User: The target is a DUF866-domain-containing protein from Mucoromycota.

Target sequence: MVKLGLYIKAELENVTDLIPAEDYEWHFKIECTSCHEVDESWISFNQHDEYEMNSSRGSANLVMRCKFCKRDMNAKFDSSFKIKKYDVEENNKFQKIAQFDCRSLELVDFEPRDTWICKGADSDTVFEDVDLITDEWVGYDEKSGMPVSISNIEVNFIKEK

Starting minibinder: DREEIARIIFEAILRVLRRRFPGASEEELYRLLEELEIEIRIRPEDDEDGKEKFEVEVYFEEDGEPRVYEGRVNPSFAKLFERYLEQQ

Predicted structure:
Amino acid sequence: MVKLGLYIKAELENVTDLIPAEDYEWHFKIECTSCHEVDESWISFNQHDEYEMNSSRGSANLVMRCKFCKRDMNAKFDSSFKIKKYDVEENNKFQKIAQFDCRSLELVDFEPRDTWICKGADSDTVFEDVDLITDEWVGYDEKSGMPVSISNIEVNFIKEK
Amino acid sequence: DREEIARIIFEAILRVLRRRFPGASEEELYRLLEELEIEIRIRPEDDEDGKEKFEVEVYFEEDGEPRVYEGRVNPSFAKLFERYLEQQ
């Protein structure tokens, strides 16, 4: 079992506390650690749906077999790490937002899609329908009178202890 | 206020343009806005379950070649842009 941290770097303007919505569907590219093949398709899972593992007791958020070598693989959100907001105080720097327990697979890419949530950096405005698929989101904060934006997302995975 | 709305719109556009012209000063970006004859389109995306999504496209021609930058905007920005267009 490998613990894998997901780090993102983003450019925020006049917003902060960027986090996926509670029902967010996370999209990854996955590498099998047995045969090292990477499926070009995006594979998705979420925090709430759990499935029984084929070859062991317990459950995971993703249960699948490698389509190349048929190895049983799974991934789950690490219960010791709560999903963390991206903070504008560390803007344009990598921040850890999630951690996963992976068995027989590695997460090798992450694609932000809809839906994310953030708030005005200096206002009470909450933005609940942020879609990051184009890597450019622009909004207007009616309470502050300022334009807001999120762009230039970079992704990194780091093995954790 | 017409001038305030125009300023907010232009600030948002300048953020998009800084991706194309990194290192340009604010004054240089304003000159590019005039020279490039920029066209901005905001249109709704498919609306599922009451979610309001809008796509923005920033079009301009550079050296005879079209350039398109795509993004998403929230409903408040889309309304602000609509008001701007009504005022010219």

Model: All structures and binding effects here are predictions, not measurements, and may be mistaken.

User: The first design changes binder glutamate 70 to serine and serine 76 to tyrosine. Glu70 grazes target Thr134 and Glu136, while Ser76 lies against target Tyr140 and hydrogen-bonds to Glu142. What happens?

Model: It ranks far lower, with no reliable binding pose. Tyrosine may be too bulky for the serine's place, though either mutation could be responsible.

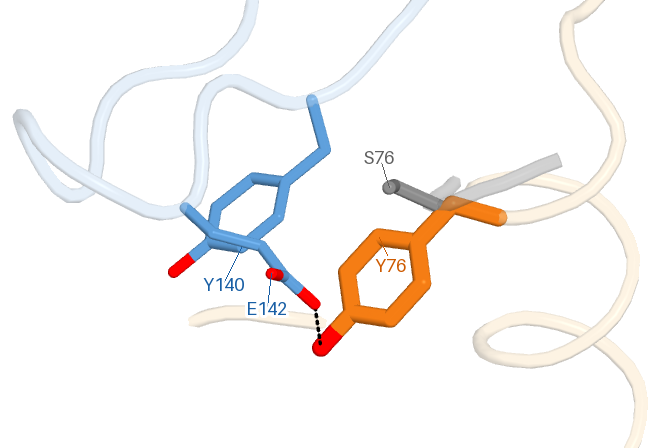
Serine 76 to tyrosine beside Tyr140 and Glu142, with the old side chain gray, the new one orange and target residues blue. Each close-up shows one of several predicted models, with close polar atoms joined by dashes; the text follows the consensus of the predictions, so the two can differ.

User: What about valine 73 to glutamate with phenylalanine 77 to tyrosine? Both touch target Val138, and Phe77, in helix 3, also covers Gly139 and Tyr140.

Model: The pair is expected to hurt badly, and the pose becomes uncertain. Both add polar groups to a greasy contact, where shedding water is probably costly.

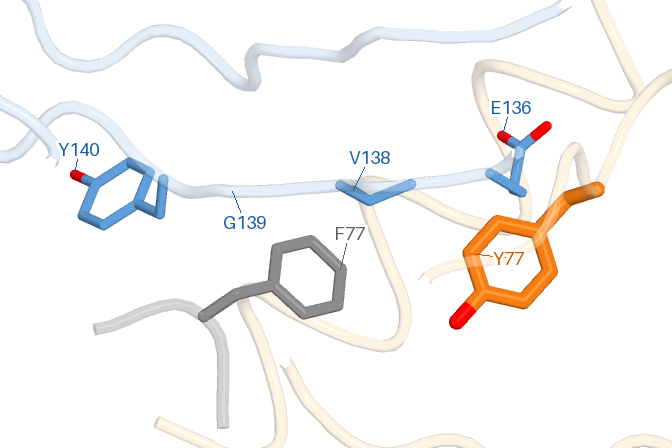
Phenylalanine 77 to tyrosine, overlaid on the earlier pose near target Val138, Gly139 and Tyr140.

User: Next come arginine 15 to lysine and glycine 71 to valine. Arg15, in helix 1, salt-bridges target Glu13; Gly71, in strand 3, skims Thr134 and Glu136.

Model: The ranking hardly moves, so neither is kept. Lys15 preserves the salt bridge and Val71 meets target Glu136 and Val138, but binder Arg72 loses a backbone hydrogen bond to Glu136. Gains and losses may cancel.

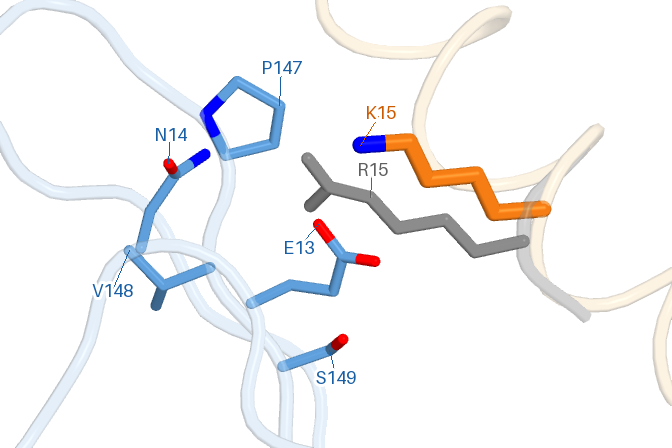
Arginine 15 to lysine near target Glu13 and Ser149.

User: And arginine 15 to isoleucine with phenylalanine 77 to valine, at the contacts with target Glu13 and Val138 through Tyr140?

Model: This is predicted to diminish binding sharply, leaving no dependable pose. Losing the charge, the broad ring or both could explain it.

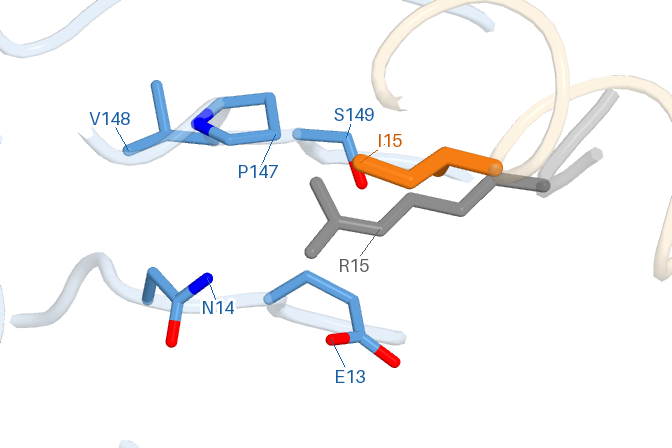
Arginine 15 to isoleucine near target Glu13 and Ser149.

User: Suppose we change alanine 12 to tryptophan and valine 73 to arginine. Ala12 brushes target Val138, which Val73 rests against.

Model: That ranks much lower, without a convincing pose. Both replacements are large and may crowd the space around Val138.

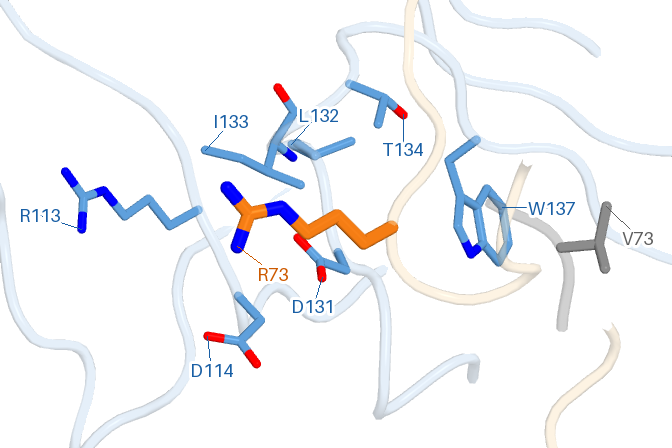
Valine 73 to arginine, overlaid on the earlier pose near target Asp114, Asp131 and Trp137.

User: How about arginine 15 to lysine, opposite target Glu13, with glycine 71 to asparagine, near Thr134 and Glu136?

Model: It is expected to hurt. Lys15 keeps the bridge and reaches target Ser149, but Asn71 only grazes Glu136, and binder Asn74 loses contact with target Trp137. The same lysine with Val71 holds level, suggesting that position 71 prefers nonpolar valine to asparagine.

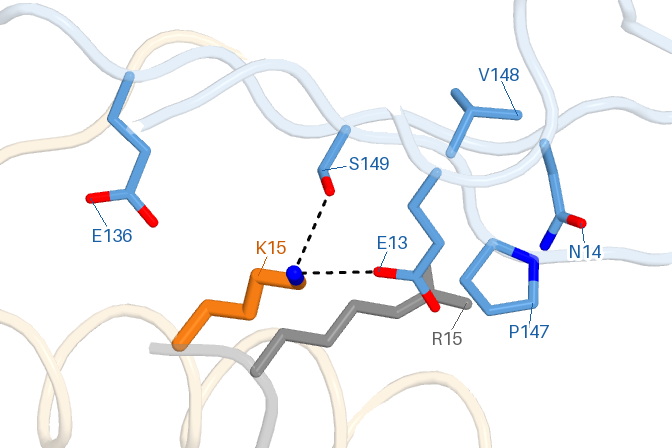
Arginine 15 to lysine near target Glu13, Glu136 and Ser149.

User: Consider glutamate 70 to glutamine and valine 73 to alanine. Glu70 just reaches target Thr134 and Glu136; Val73 sits on Val138.

Model: The design ranks far lower and has no trustworthy pose. Alanine may leave a gap beside Val138, though the glutamine could contribute.

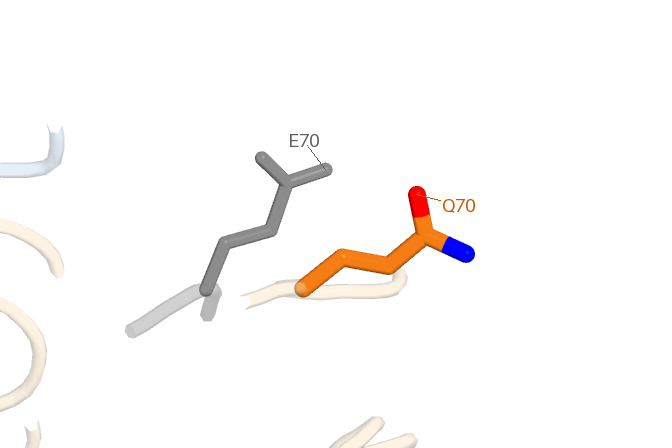
Glutamate 70 to glutamine, overlaid on the earlier pose, with no target residue close enough to draw.

User: What of arginine 15 to glutamine with asparagine 74 to lysine? Arg15 pairs with target Glu13. Asn74, in a loop, touches target Trp137 and Gly139 and hydrogen-bonds to the backbone of Val138 and Tyr140.

Model: Binding is predicted to diminish greatly, and no clear pose emerges. Glutamine cannot form a salt bridge, and lysine may fit poorly against the target's backbone.

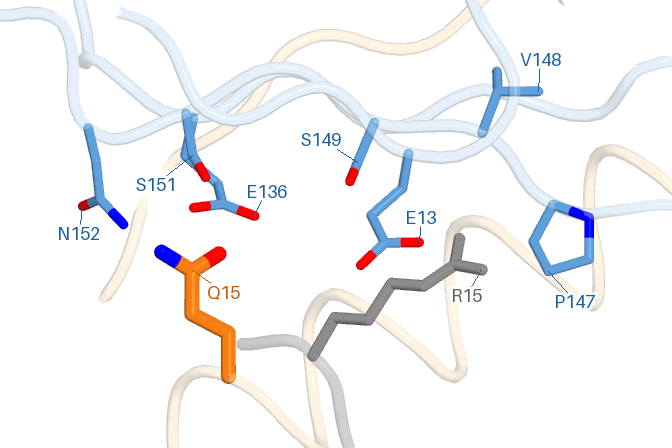
Arginine 15 to glutamine, overlaid on the earlier pose near target Glu13 and Ser149.

User: Now take alanine 12 to leucine and lysine 51 to arginine. Ala12 brushes target Val138, and Lys51, in strand 2, hydrogen-bonds to Thr115.

Model: This ranks higher and becomes the working design. Arg51 salt-bridges target Asp129, while Leu12 still only brushes Val138. Arginine's broad charged tip may suit this acidic area, but the credit cannot be divided.

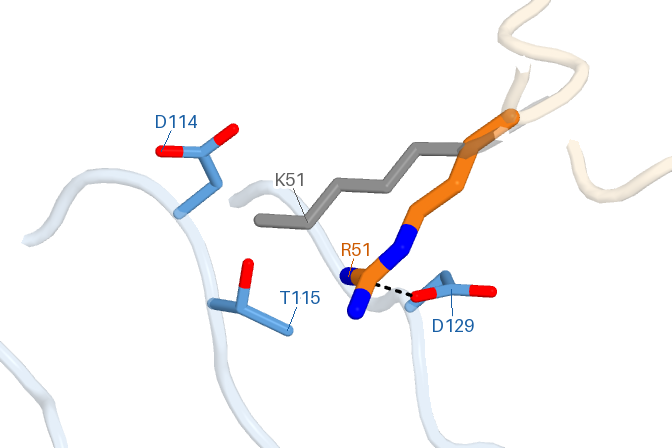
Lysine 51 to arginine near target Asp114, Thr115 and Asp129.

User: From there, what about arginine 15 to isoleucine and arginine 19 to histidine? Both now salt-bridge target Glu136; Arg15 also pairs with Glu13 and hydrogen-bonds to Ser149 and Ser151.

Model: These are expected to hurt severely. Ile15 merely leans on target Ser149, and His19 hydrogen-bonds to Glu136 and Asn152. New contacts elsewhere along helix 1 apparently cannot replace the salt bridges.

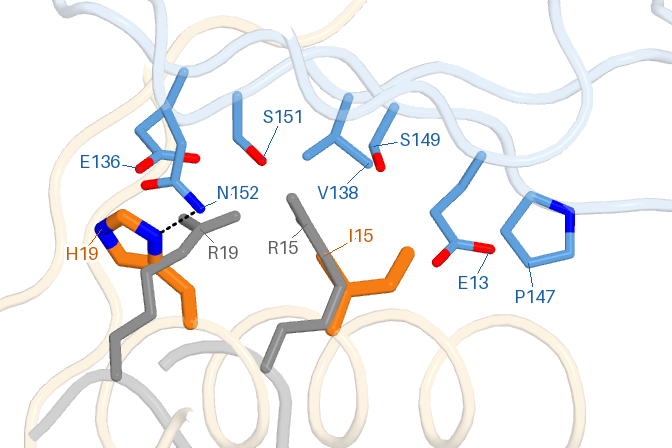
Arginine 15 to isoleucine and arginine 19 to histidine near target Glu13, Glu136, Ser149 and Asn152.

User: And arginine 19 to isoleucine with leucine 80 to phenylalanine? Arg19 pairs with target Glu136, and Leu80 lies against Tyr140.

Model: The result ranks far lower, its pose unresolved. Isoleucine gives up the charge, and phenylalanine may be too large beside Tyr140.

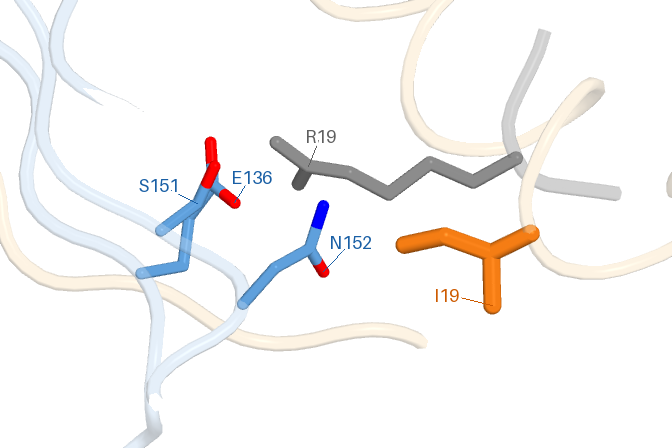
Arginine 19 to isoleucine near target Glu136, Ser151 and Asn152.

User: Next are glutamate 11 to tyrosine and glycine 71 to valine. Glu11, in helix 1, currently has no stable target contact, and Gly71 skims target Thr134 and Glu136.

Model: Together they are predicted to boost binding, and both join the working design. Tyr11 lies across target Glu13, Val138, Pro147 and Ser149, hydrogen-bonding to Glu13 and Ser149. Binder Val71 and Leu12 settle against Val138. The gain plausibly comes from fuller cover of this nonpolar patch, with tyrosine's hydroxyl satisfying its polar rim.

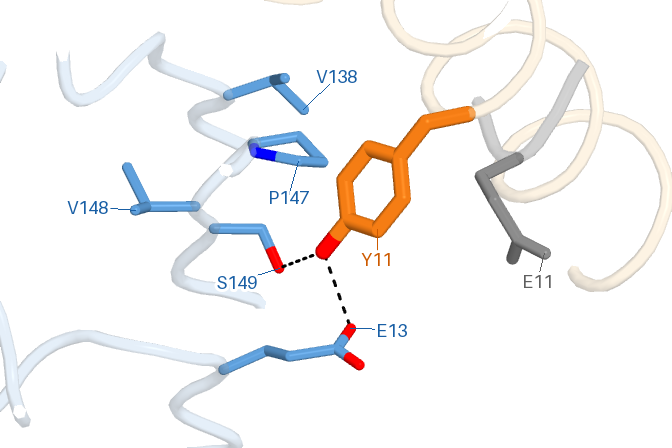
Glutamate 11 to tyrosine near target Glu13, Val138, Pro147 and Ser149.

User: What about aspartate 49 to arginine with valine 73 to alanine? Asp49, in a loop, has no lasting target contact; Val73 touches target Val138.

Model: That ranks lower. Arg49 gains a salt bridge to target Asp23, but Ala73 scarcely reaches Trp137 and Val138, and binder Tyr11 slips off Val138. Looser packing probably outweighs the added bridge.

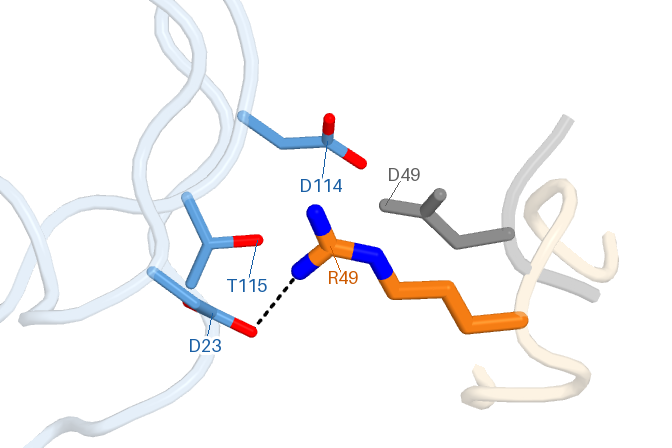
Aspartate 49 to arginine near target Asp23, Asp114 and Thr115.

User: In helix 3, try lysine 79 to arginine and leucine 80 to isoleucine. Lys79 has no consistent partner, and Leu80 meets target Tyr140.

Model: Predicted binding is about unchanged, so the working design stands. Ile80 keeps the Tyr140 contact, and Arg79 salt-bridges target Glu142. The contacts don't explain why that bridge brings no gain.

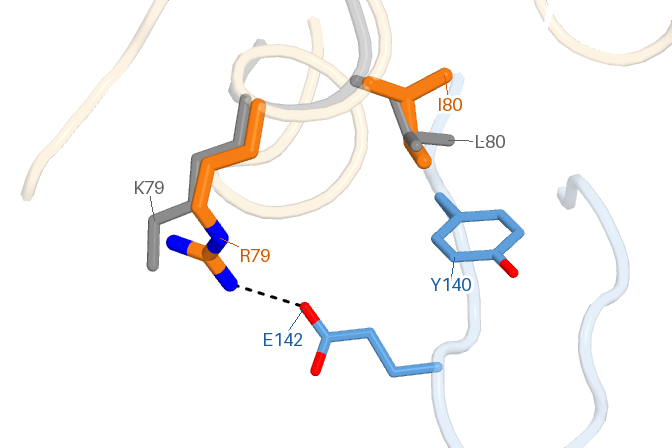
Lysine 79 to arginine and leucine 80 to isoleucine near target Tyr140 and Glu142.

User: How do valine 73 to threonine and phenylalanine 77 to aspartate fare? Both originals touch target Val138, with Phe77 extending over Gly139 and Tyr140.

Model: They are expected to hurt greatly, with no credible pose. Threonine keeps valine's shape but adds a hydroxyl, and aspartate replaces a ring with a charge; both likely suit this patch poorly.

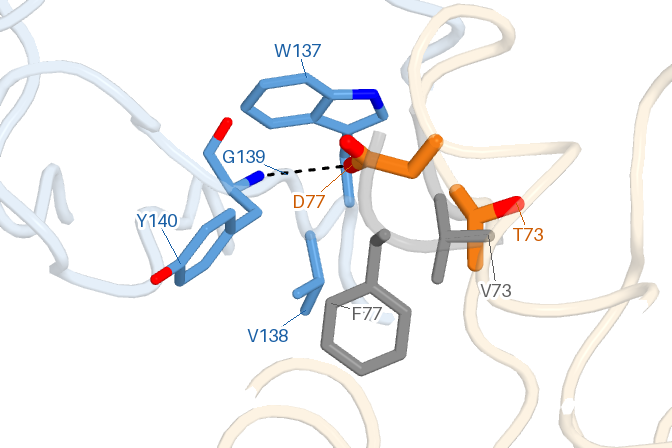
Valine 73 to threonine and phenylalanine 77 to aspartate near target Val138, Gly139 and Tyr140.

User: And valine 71 to isoleucine with leucine 80 to isoleucine, where the originals meet target Val138 and Tyr140, respectively?

Model: The design ranks about level and is not adopted. Both contacts persist, though binder Ile8 loses target Pro147. These positions seem to tolerate similar branched side chains.

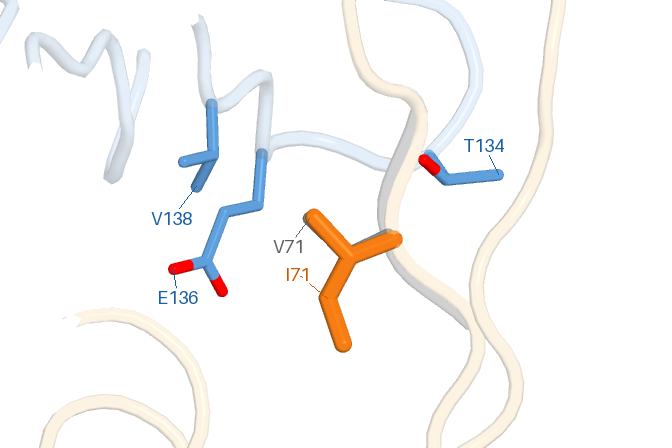
Valine 71 to isoleucine near target Thr134, Glu136 and Val138.

User: What about isoleucine 8 to leucine and valine 73 to asparagine? Ile8, in helix 1, touches target Tyr140 and Pro147, and Val73 touches Val138.

Model: Binding is predicted to diminish steeply, with no settled pose. Polar asparagine beside Val138 is the likelier cause, though leucine's different branching may matter.

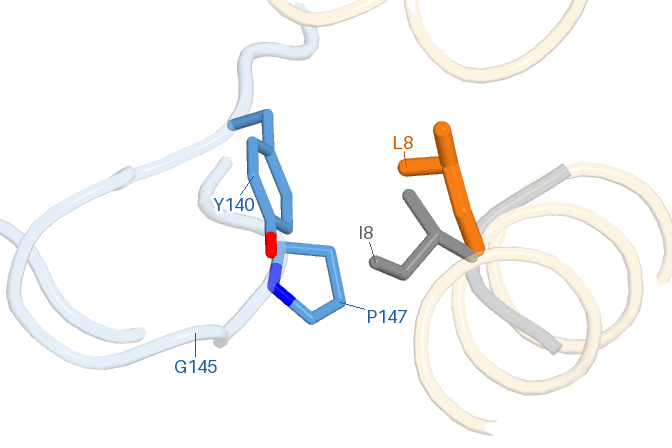
Isoleucine 8 to leucine near target Tyr140, Gly145 and Pro147.

User: Which design is best overall, and what does this target want?

Model: The working design, carrying glutamate 11 to tyrosine, alanine 12 to leucine, lysine 51 to arginine and glycine 71 to valine. It ranks far higher than the start, with a confidently predicted interface.

Final sequence: DREEIARIIFYLILRVLRRRFPGASEEELYRLLEELEIEIRIRPEDDEDGREKFEVEVYFEEDGEPRVYEVRVNPSFAKLFERYLEQQ

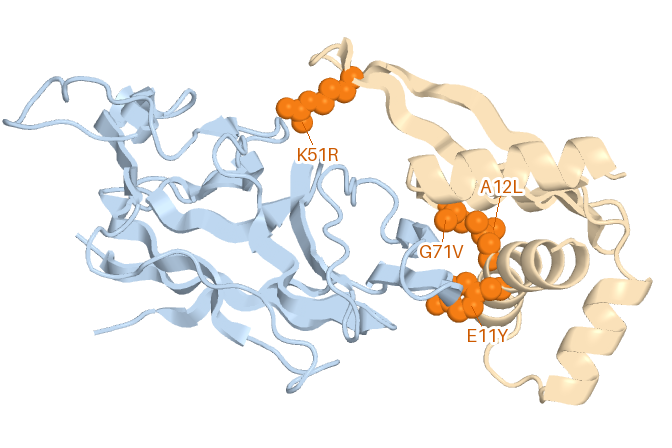
The final complex, with the target pale blue, the binder pale orange and the changed side chains as orange spheres.

The predictions favor nonpolar cover for target Val138, Tyr140 and Pro147. On the binder, that means Ile8, Leu12, Val73 and Phe77, valine or isoleucine at 71, leucine or isoleucine at 80, and Tyr11 to combine a ring with hydrogen bonds. Binder Arg72 and Asn74 hydrogen-bond to the backbone of the target's strand, and small, polar Ser76 reaches target Glu142.

Around this core, they favor positive charge: binder Arg15 and Arg19 facing target Glu13 and Glu136, and binder Arg51, Lys53 and Arg72 facing the acidic area of target Asp23, Asp114 and Asp131. Extra salt bridges from positions 49 or 79 bring no net gain in the designs tried.

Avoid shrinking binder Val73 or Phe77, making either polar, or removing the charge at 15 or 19. Every such design ranks lower, although each carries a second mutation, so these patterns are firmer than any single attribution.